Q: The antibody's VH and VL cover a mostly polar, charged surface of a putative Se/S carrier protein-like domain-containing protein from Ligilactobacillus salivarius, with a small greasy area at one side. These are the sequences, numbered straight along each chain.
Target: MKKQPFTMIVFNSTHAAIEASEILKNNKQVNRIVNTPGKIENGCGLSIYVNDTNIDKITEPIQSFFDDKKVKAIYSGEKEGLSRSYTLVKEI
Starting design, VH and then VL: VH: EVKLLESGGGLVKPGGSLKLSCTASGINLSIFGVSWVRQIPEKRLEWVASISLLDKIHYPDSVAGRFTISRDNVRNILYLQMSSLRSEDTALYYCARGYRLAYWGQGTLVTVSS VL: DIVMTQAAFSNPVTLGTSASISCRSTKSLLDKYGQYYLYWYLQKPGQSPQLLIYQLTFRHSGVPNRFSSSGSGTDFTLRISRVEAEDVGVYYCAQGNDSPRTFGGGTKLEIK

Structure prediction before any mutation:
Amino acid sequence: MKKQPFTMIVFNSTHAAIEASEILKNNKQVNRIVNTPGKIENGCGLSIYVNDTNIDKITEPIQSFFDDKKVKAIYSGEKEGLSRSYTLVKEI
Amino acid sequence: EVKLLESGGGLVKPGGSLKLSCTASGINLSIFGVSWVRQIPEKRLEWVASISLLDKIHYPDSVAGRFTISRDNVRNILYLQMSSLRSEDTALYYCARGYRLAYWGQGTLVTVSS
Amino acid sequence: DIVMTQAAFSNPVTLGTSASISCRSTKSLLDKYGQYYLYWYLQKPGQSPQLLIYQLTFRHSGVPNRFSSSGSGTDFTLRISRVEAEDVGVYYCAQGNDSPRTFGGGTKLEIK
């Protein structure tokens, strides 16, 4: 039984998520774009999934997205098998 | 258009207290990590307090137990409450925003002298 | 605490030539995710510090590409090509790997 902690960044638009993902990749931060889980938001939103828990360091390259209100929220999560749990860390 | 402005510095005797303020405009301090960094004139910079993006507070041992960082999210003001001040606390105190410290104020001078 | 060490002065440089500023840490700044949290700041005379480089190699917005930074492990270098008069000031390295975050003592860039 392996618990895998992660960070999820929820965006206000698909364009913002894609743009932020590219910036993070250019700064050597491995990340994936995922559909925002229904548990978090009802709709067809996009989020960034990061297999790292150091949220201050992860978000460093995209700080302007917070000022511009392109980020909606940050969740901390834990994956165990097929199950994922999410805890709201910061709402923007 | 981001501005950080420190205030509250002054002359104080050893053992005394001061409360520094940093007002912010053009940004919301509640959604970023924020820090106080001090500088002895013509000498090194020293990080002295921070509130992380996750609202976690950190101090180095040099000031732990004597300094308290806080913020007022409604007024968008960062504070540093300093107590039990010592002569080695004499410095120019900056507030700075973000983990990479991309925005700095102009500093407020604290002089601790008997 | 991670100690960051810099020489207090660079070798004086002629305008238009290159300068290098060294920084060393007492502990490797490579984290478990392959990232370095090494930063460079410039403090011009009479001004607050300004960010130049974050995460070892990435220029902050508006910083000219004649500033570059490299290194690995414990040894880091800021390189300034085609030095200009406005580059005068004190250059600080800093680490964000461990708490407390710490700064180097600063290196003053001199133009001859």
What holds the two together?

A: Binder residues are labelled VH or VL here; all others belong to the target. VH Ile31, Phe32, Leu53 and Leu54 cover the greasy side, around Ile55, Phe66, Val89 and Ile92. VH Arg97 pairs with Asp67, while VH Arg100 and VL Tyr39 and Gln55 meet Glu60. VL Tyr37 lies on Lys57, and VL Phe58 on Asn26 and Asn27. These structures and all the outcomes below are computed, not measured, and may be mistaken.

Q: Trial 1 makes one mutation in the first VL loop, Tyr37Glu. How does it do?

A: Predicted affinity is lower, so the working design stays as it was. Tyr37 packs on Lys57; Glu37 forms a salt bridge with it instead. Elsewhere, the VH Arg100 side chain loses its hydrogen bond to the Glu60 backbone, and VL Gln35 lets go of Lys28. Perhaps the new charge pair doesn't make up for the lost packing and hydrogen bonds.

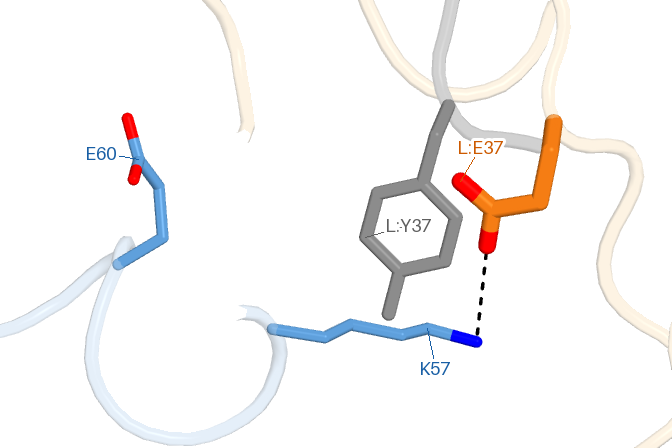
Close-up of VL Tyr37Glu, with the old side chain in gray, the new one in orange, and the target's Lys57 and Glu60 in blue. In every panel, a dashed line is a polar contact in that particular model; the text goes by what most predictions agree on, which may be fewer bonds.

Q: Trial 2 combines VH Gly98Leu, in the third heavy loop, with VL Tyr33Thr and Phe58Arg. What happens?

A: Predicted affinity is much lower, and none of the three is kept. In the working design Gly98 only comes near Gln63, Tyr33 packs on Asp52, and Phe58 lies on Asn26 and Asn27. The model can't place the mutated interface with confidence, so there are no new contacts to read. Losing two aromatic side chains may matter, but the trial can't separate the three changes.

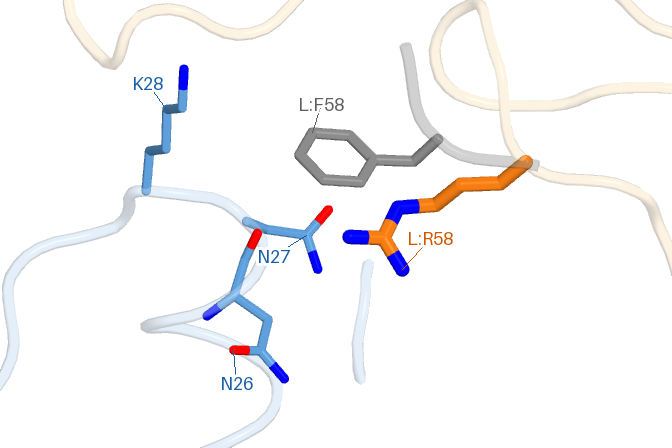
Close-up of VL Phe58Arg beside the target's Asn26, Asn27 and Lys28.

Q: Trial 3 stays in VH, with Asp55Gly, Arg97Thr and Arg100Tyr. Does the surface accept them?

A: The prediction is a large drop in affinity, and the working design is unchanged. Arg97 had a salt bridge with Asp67, and Arg100 had hydrogen bonds to Glu60 and Gln63; Asp55 was merely near Lys90. Again the model gives no dependable placement. Removing two positive charges that face an acidic area is a plausible cause, though neither arginine is tested alone.

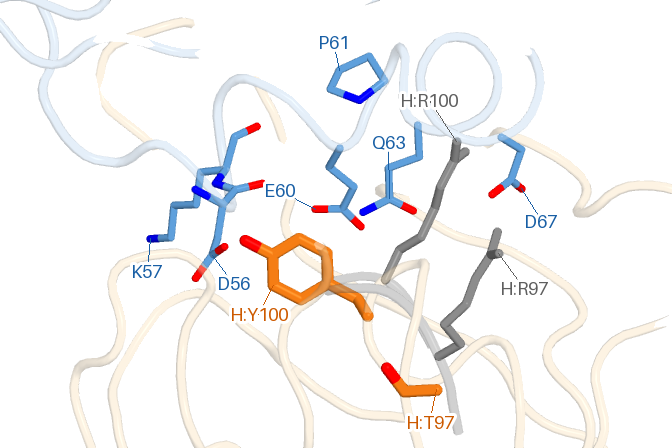
Close-up of VH Arg97Thr and Arg100Tyr, with the target's Asp56, Lys57, Glu60, Pro61, Gln63 and Asp67.

Q: Trial 4 trims one side chain in the first VH loop: Ile31Val. What does that change?

A: Predicted affinity is about the same, and Ile31 stays. Valine keeps the packing on Phe66 but loses Ile92, probably because it is smaller. VH Phe32 picks up Thr59, while VL Phe58 loses Asn26.

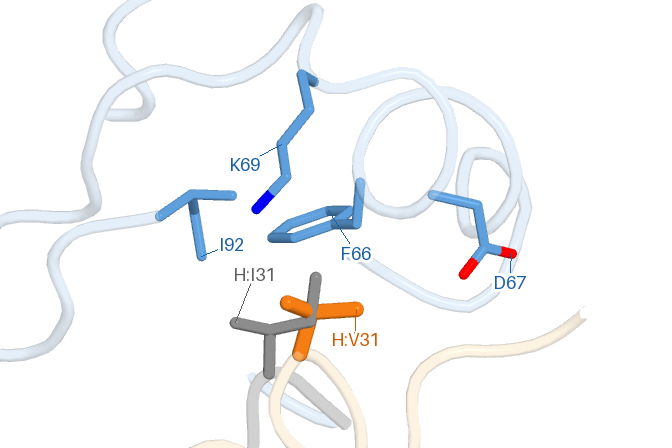
Close-up of VH Ile31Val, with the target's Phe66, Asp67, Lys69 and Ile92.

Q: Trial 5 brings VH Ile27Arg, Leu53Lys and Tyr99His together. Where does it land?

A: Lower in predicted affinity, so nothing carries forward. Arg27 gains a salt bridge with Asp68 and a hydrogen bond to the Asp67 backbone. Lys53 bonds to Thr59 and Gln63, but gives up leucine's packing on Ile55 and Lys90. His99 keeps Lys57 and Glu60 and loses its packing on Asp56. VH Phe32 also leaves Phe66, and VL Tyr39 leaves Glu60. The new polar contacts may not repay the lost packing; which mutation costs most is unknown.

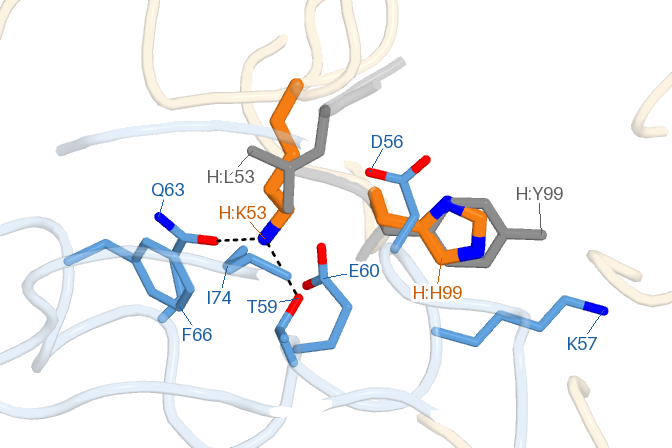
Close-up of VH Leu53Lys and Tyr99His, with the target's Asp56, Lys57, Thr59, Glu60, Gln63, Phe66 and Ile74.

Q: Trial 6 pairs VH Phe32Ser with two VL mutations, Tyr37Glu and Gly96Leu. And the result?

A: There is no real change in predicted affinity, and the working design stands. Phe32 packed on Gln63 and Phe66; Ser32 only nears Gln63. Glu37 again makes its salt bridge with Lys57, but Leu96 loses the backbone hydrogen bond that Gly96 made to the same lysine. The VH Ile31 backbone gains a hydrogen bond to Gln63. Gains and losses may offset one another, but this trio can't show how.

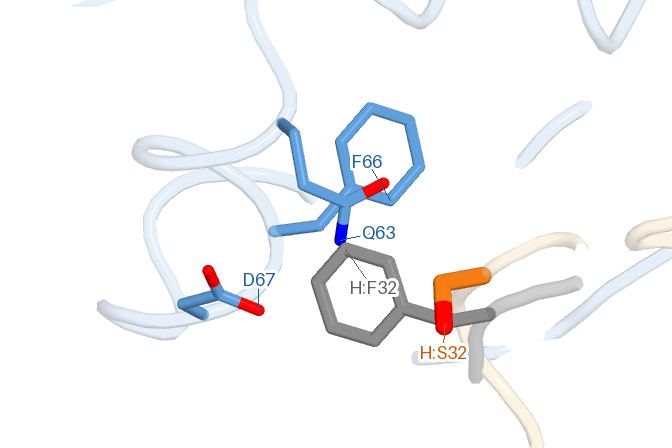
Close-up of VH Phe32Ser, with the target's Gln63, Phe66 and Asp67.

Q: Trial 7 is a single mutation in the second VL loop, Gln55Phe. How does it fare?

A: Badly: predicted affinity is much lower, and Gln55 remains. Glutamine hydrogen-bonds to Glu60 and packs on it. Phenylalanine's side chain can't form that bond, and a bulky greasy ring may suit this charged spot poorly. The model has no trustworthy placement to confirm it.

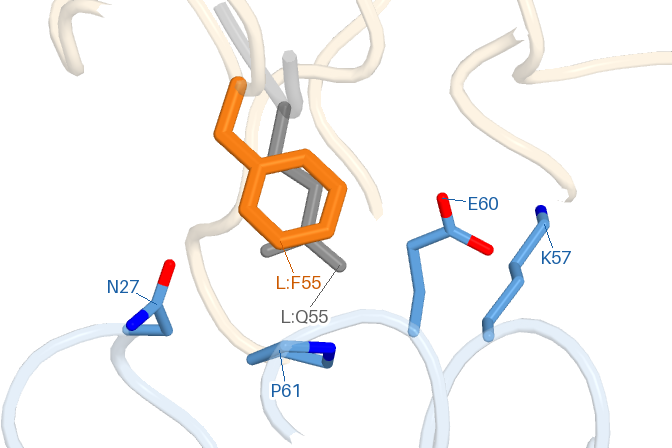
Close-up of VL Gln55Phe, with the target's Asn27, Lys57, Glu60 and Pro61.

Q: Trial 8 makes VH Phe32Ser alone. What does it do without the VL mutations?

A: Predicted affinity is much higher, and Ser32 enters the working design. The aromatic packing on Gln63 and Phe66 goes, yet two backbone hydrogen bonds appear nearby, VH Ile31 to Gln63 and VH Leu53 to Lys90. The smaller serine may let the loops settle closer, though some contacts to Glu60 and Lys28 are lost and the tally alone doesn't explain so large a gain. Set beside trial 6, it suggests that Tyr37Glu and Gly96Leu together cancel the benefit.

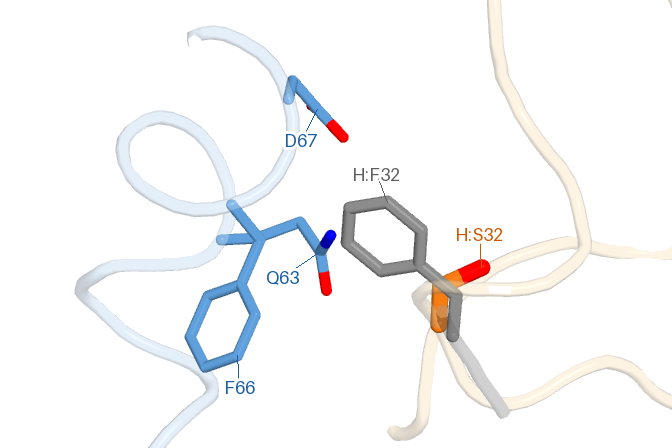
Close-up of VH Phe32Ser on its own, with the target's Gln63, Phe66 and Asp67.

Q: Trial 9 starts from that Ser32 design and adds VH Ile31Leu, Gly33Pro and His58Asn. What now?

A: Predicted affinity is higher again, and all three mutations join the working design. Leu31 keeps its backbone bond to Gln63 and its packing on Phe66 and Ile92, and adds Lys69. Pro33 packs on Asp56, where Gly33 touched nothing. Residue 58 has no steady contact before or after. A salt bridge from VH Asp55 to Lys90 is lost. The extra packing probably helps, but credit can't be divided among the three.

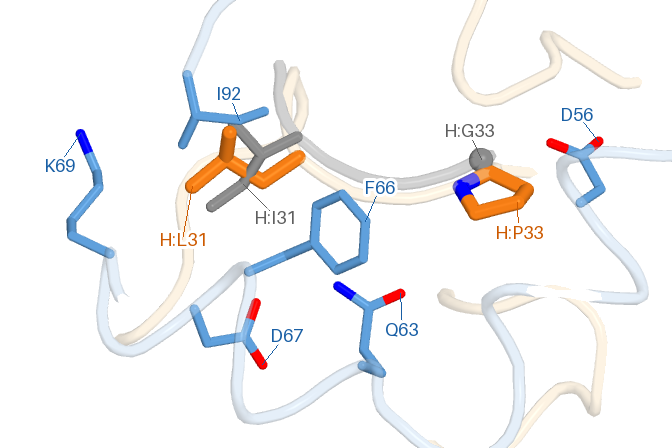
Close-up of VH Ile31Leu and Gly33Pro, with the target's Asp56, Gln63, Phe66, Asp67, Lys69 and Ile92.

Q: Trial 10 tries VH Ser32Ala, Leu54Val and Arg100Trp on the new design. Any gain?

A: No, predicted affinity is lower and the design holds. Ala32 sits near Gln63 much as Ser32 did. Val54 keeps Ile55 and Val89 but drops Lys90. Trp100 still packs on Glu60, without arginine's salt bridge and hydrogen bonds. VH Pro33 also loses Asp56. Lost charge pairing and packing could both contribute, and the trial doesn't separate them.

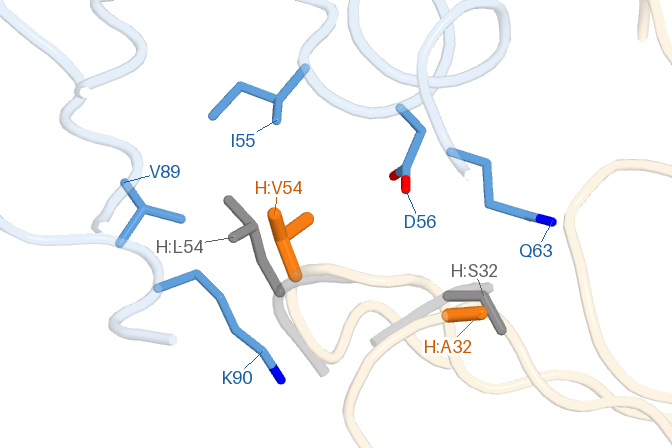
Close-up of VH Ser32Ala and Leu54Val, with the target's Ile55, Asp56, Gln63, Val89 and Lys90.

Q: Trial 11 enlarges one greasy residue in the second VH loop: Leu53Phe. Does it help?

A: Predicted affinity comes out lower, and Leu53 stays. Phe53 actually touches more, packing on Ile55, Phe66, Ile74 and Lys90 and keeping its backbone bonds to Asp56 and Lys90. But VH Leu31 loses Phe66 and Lys69, perhaps because the larger ring crowds it out.

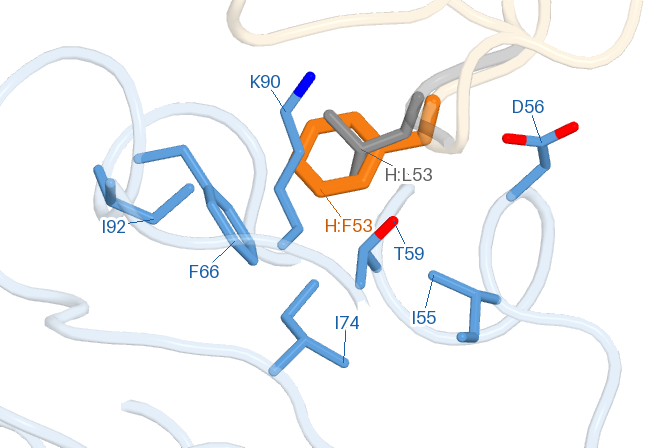
Close-up of VH Leu53Phe, with the target's Ile55, Asp56, Thr59, Phe66, Ile74, Lys90 and Ile92.

Q: Trial 12 returns to VH Arg100Trp, now with VL Lys32Ser and Asn97Leu. How does this set compare?

A: It roughly matches the working design in predicted affinity, so it isn't adopted. Trp100 swaps the salt bridge with Glu60 for packing on Glu60 and Pro61. Leu97 loses a backbone hydrogen bond to Lys57, but VL Asp31 gains a salt bridge there. Residue 32 of VL touches nothing either way. The exchanges seem to balance.

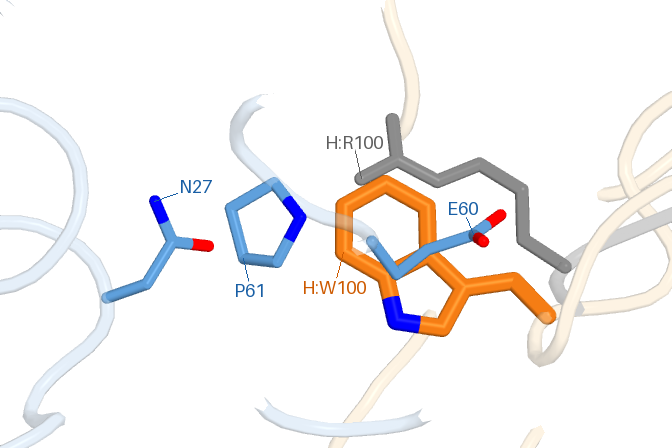
Close-up of VH Arg100Trp, with the target's Asn27, Glu60 and Pro61.

Q: Trial 13 repeats VH Leu53Phe alongside VH Ser52Asn and VL Tyr54Phe. Is the outcome different in this company?

A: Predicted affinity is lower than the working design's, which is retained. Asn52 gains a hydrogen bond to Asp56 and packs on it. Phe53 packs on Ile55, Ile74 and Lys90 but loses its backbone bond to Asp56, and VH Leu31 again loses Phe66 and Lys69. Phe54 lacks the hydroxyl of tyrosine, which fits the lost hydrogen bond to Asn27.

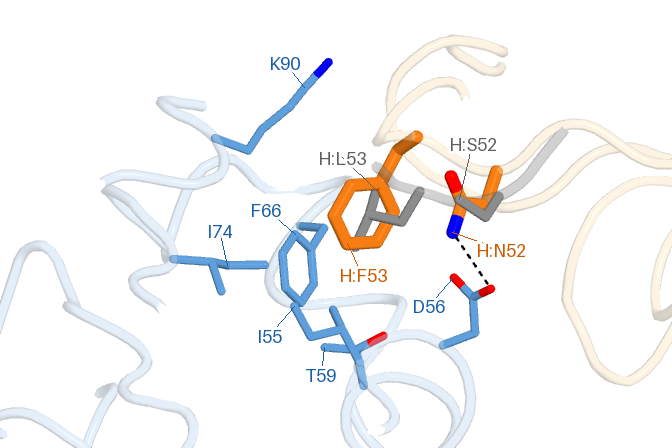
Close-up of VH Ser52Asn and Leu53Phe, with the target's Ile55, Asp56, Thr59, Phe66, Ile74 and Lys90.

Q: Trial 14 groups VH Leu29Val, Ser30Asp and Arg100Trp. What is the verdict?

A: Predicted affinity barely moves, and the working design is kept. Residue 29 makes no steady contact. Asp30 keeps the bond to Lys90, as expected when the backbone makes it. Trp100 packs on Glu60 and Pro61 again, without the salt bridge. VH Leu31 loses Lys69, and VH Leu53 loses Phe66 and its bond to Lys90, so local losses and gains may cancel.

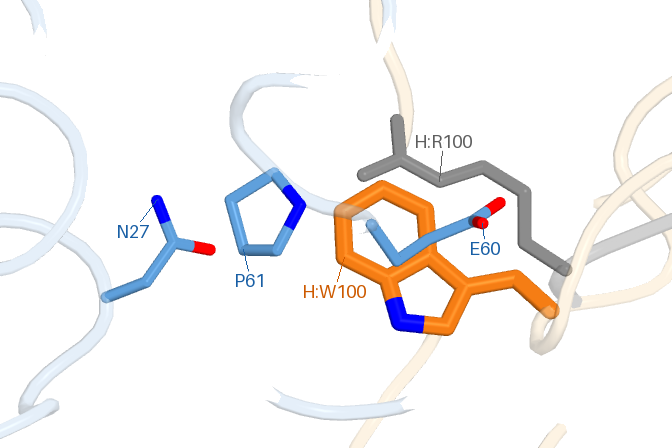
Close-up of VH Arg100Trp in the set with Leu29Val and Ser30Asp, with the target's Asn27, Glu60 and Pro61.

Q: Trial 15 has VH Leu54Ile and Arg100Ala with VL Tyr37Phe. Does it move the prediction?

A: Predicted affinity is essentially level, and these mutations are left out. Ile54 holds Ile55 and Val89 but not Lys90. Ala100 loses the salt bridge yet keeps its backbone bond to Glu60. Phe37 still packs on Lys57, as an aromatic ring can. VL Gln55 regains Glu60, which may offset what arginine gave.

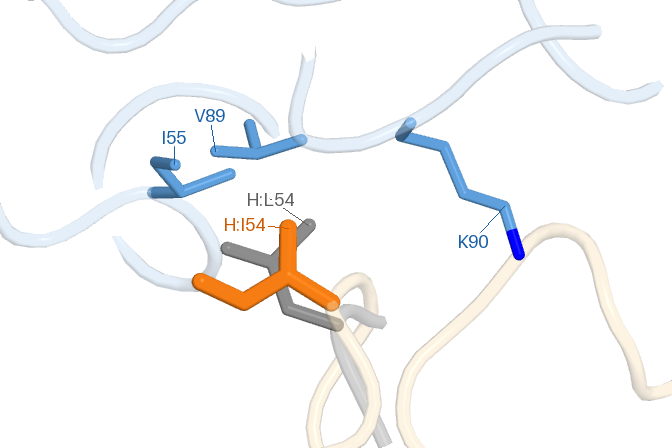
Close-up of VH Leu54Ile, with the target's Ile55, Val89 and Lys90.

Q: Which design is best overall, then?

A: The one from trial 9, with VH Ile31Leu, Phe32Ser, Gly33Pro and His58Asn. Its predicted affinity is much higher than the starting design's, and its modelled interface is confident.
Final design, VH and then VL: VH: EVKLLESGGGLVKPGGSLKLSCTASGINLSLSPVSWVRQIPEKRLEWVASISLLDKINYPDSVAGRFTISRDNVRNILYLQMSSLRSEDTALYYCARGYRLAYWGQGTLVTVSS VL: DIVMTQAAFSNPVTLGTSASISCRSTKSLLDKYGQYYLYWYLQKPGQSPQLLIYQLTFRHSGVPNRFSSSGSGTDFTLRISRVEAEDVGVYYCAQGNDSPRTFGGGTKLEIK

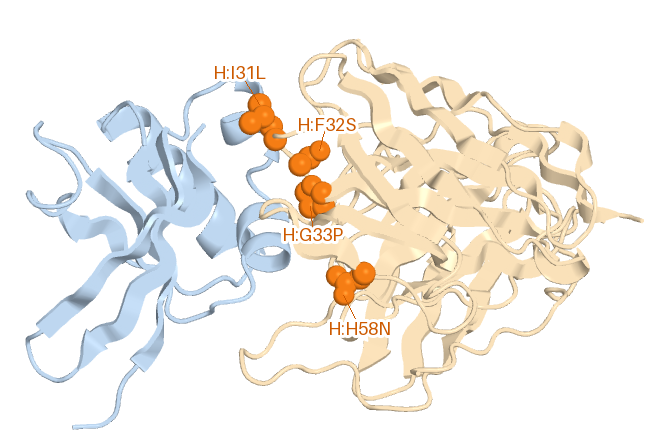
The whole final complex, with the target in pale blue, the binder in pale orange, and the side chains that differ from the start as orange spheres.

Q: What does this target want from a binder?

A: The predictions favor a snug, medium-sized greasy contact from VH beside a polar one shared with VL. At VH 31, aliphatic side chains suit Phe66 and Ile92: valine matches isoleucine, and leucine belongs to a winning set. At VH 32, small serine clearly beats phenylalanine. VH 53 favors leucine; phenylalanine lowers the prediction alone and in a set, and lysine appears only in a losing set. VH 54 looks best kept aliphatic.

On the polar side, VL 37 wants an aromatic ring over Lys57. Glutamate lowers the prediction by itself despite its salt bridge, while phenylalanine sits in a set that breaks even. Phenylalanine at VL 55, near Glu60, is best avoided. VH Arg97, facing Asp67, is prudent to keep, though its loss is tested only in a group. VH Arg100 seems more replaceable, since tryptophan and alanine both occur in sets that hold level. VL Tyr33 and Phe58 also merit caution, as they change only within a set that fares much worse.

The broader lesson is that a new contact, even a salt bridge, doesn't guarantee a better prediction if it costs the neighbors theirs.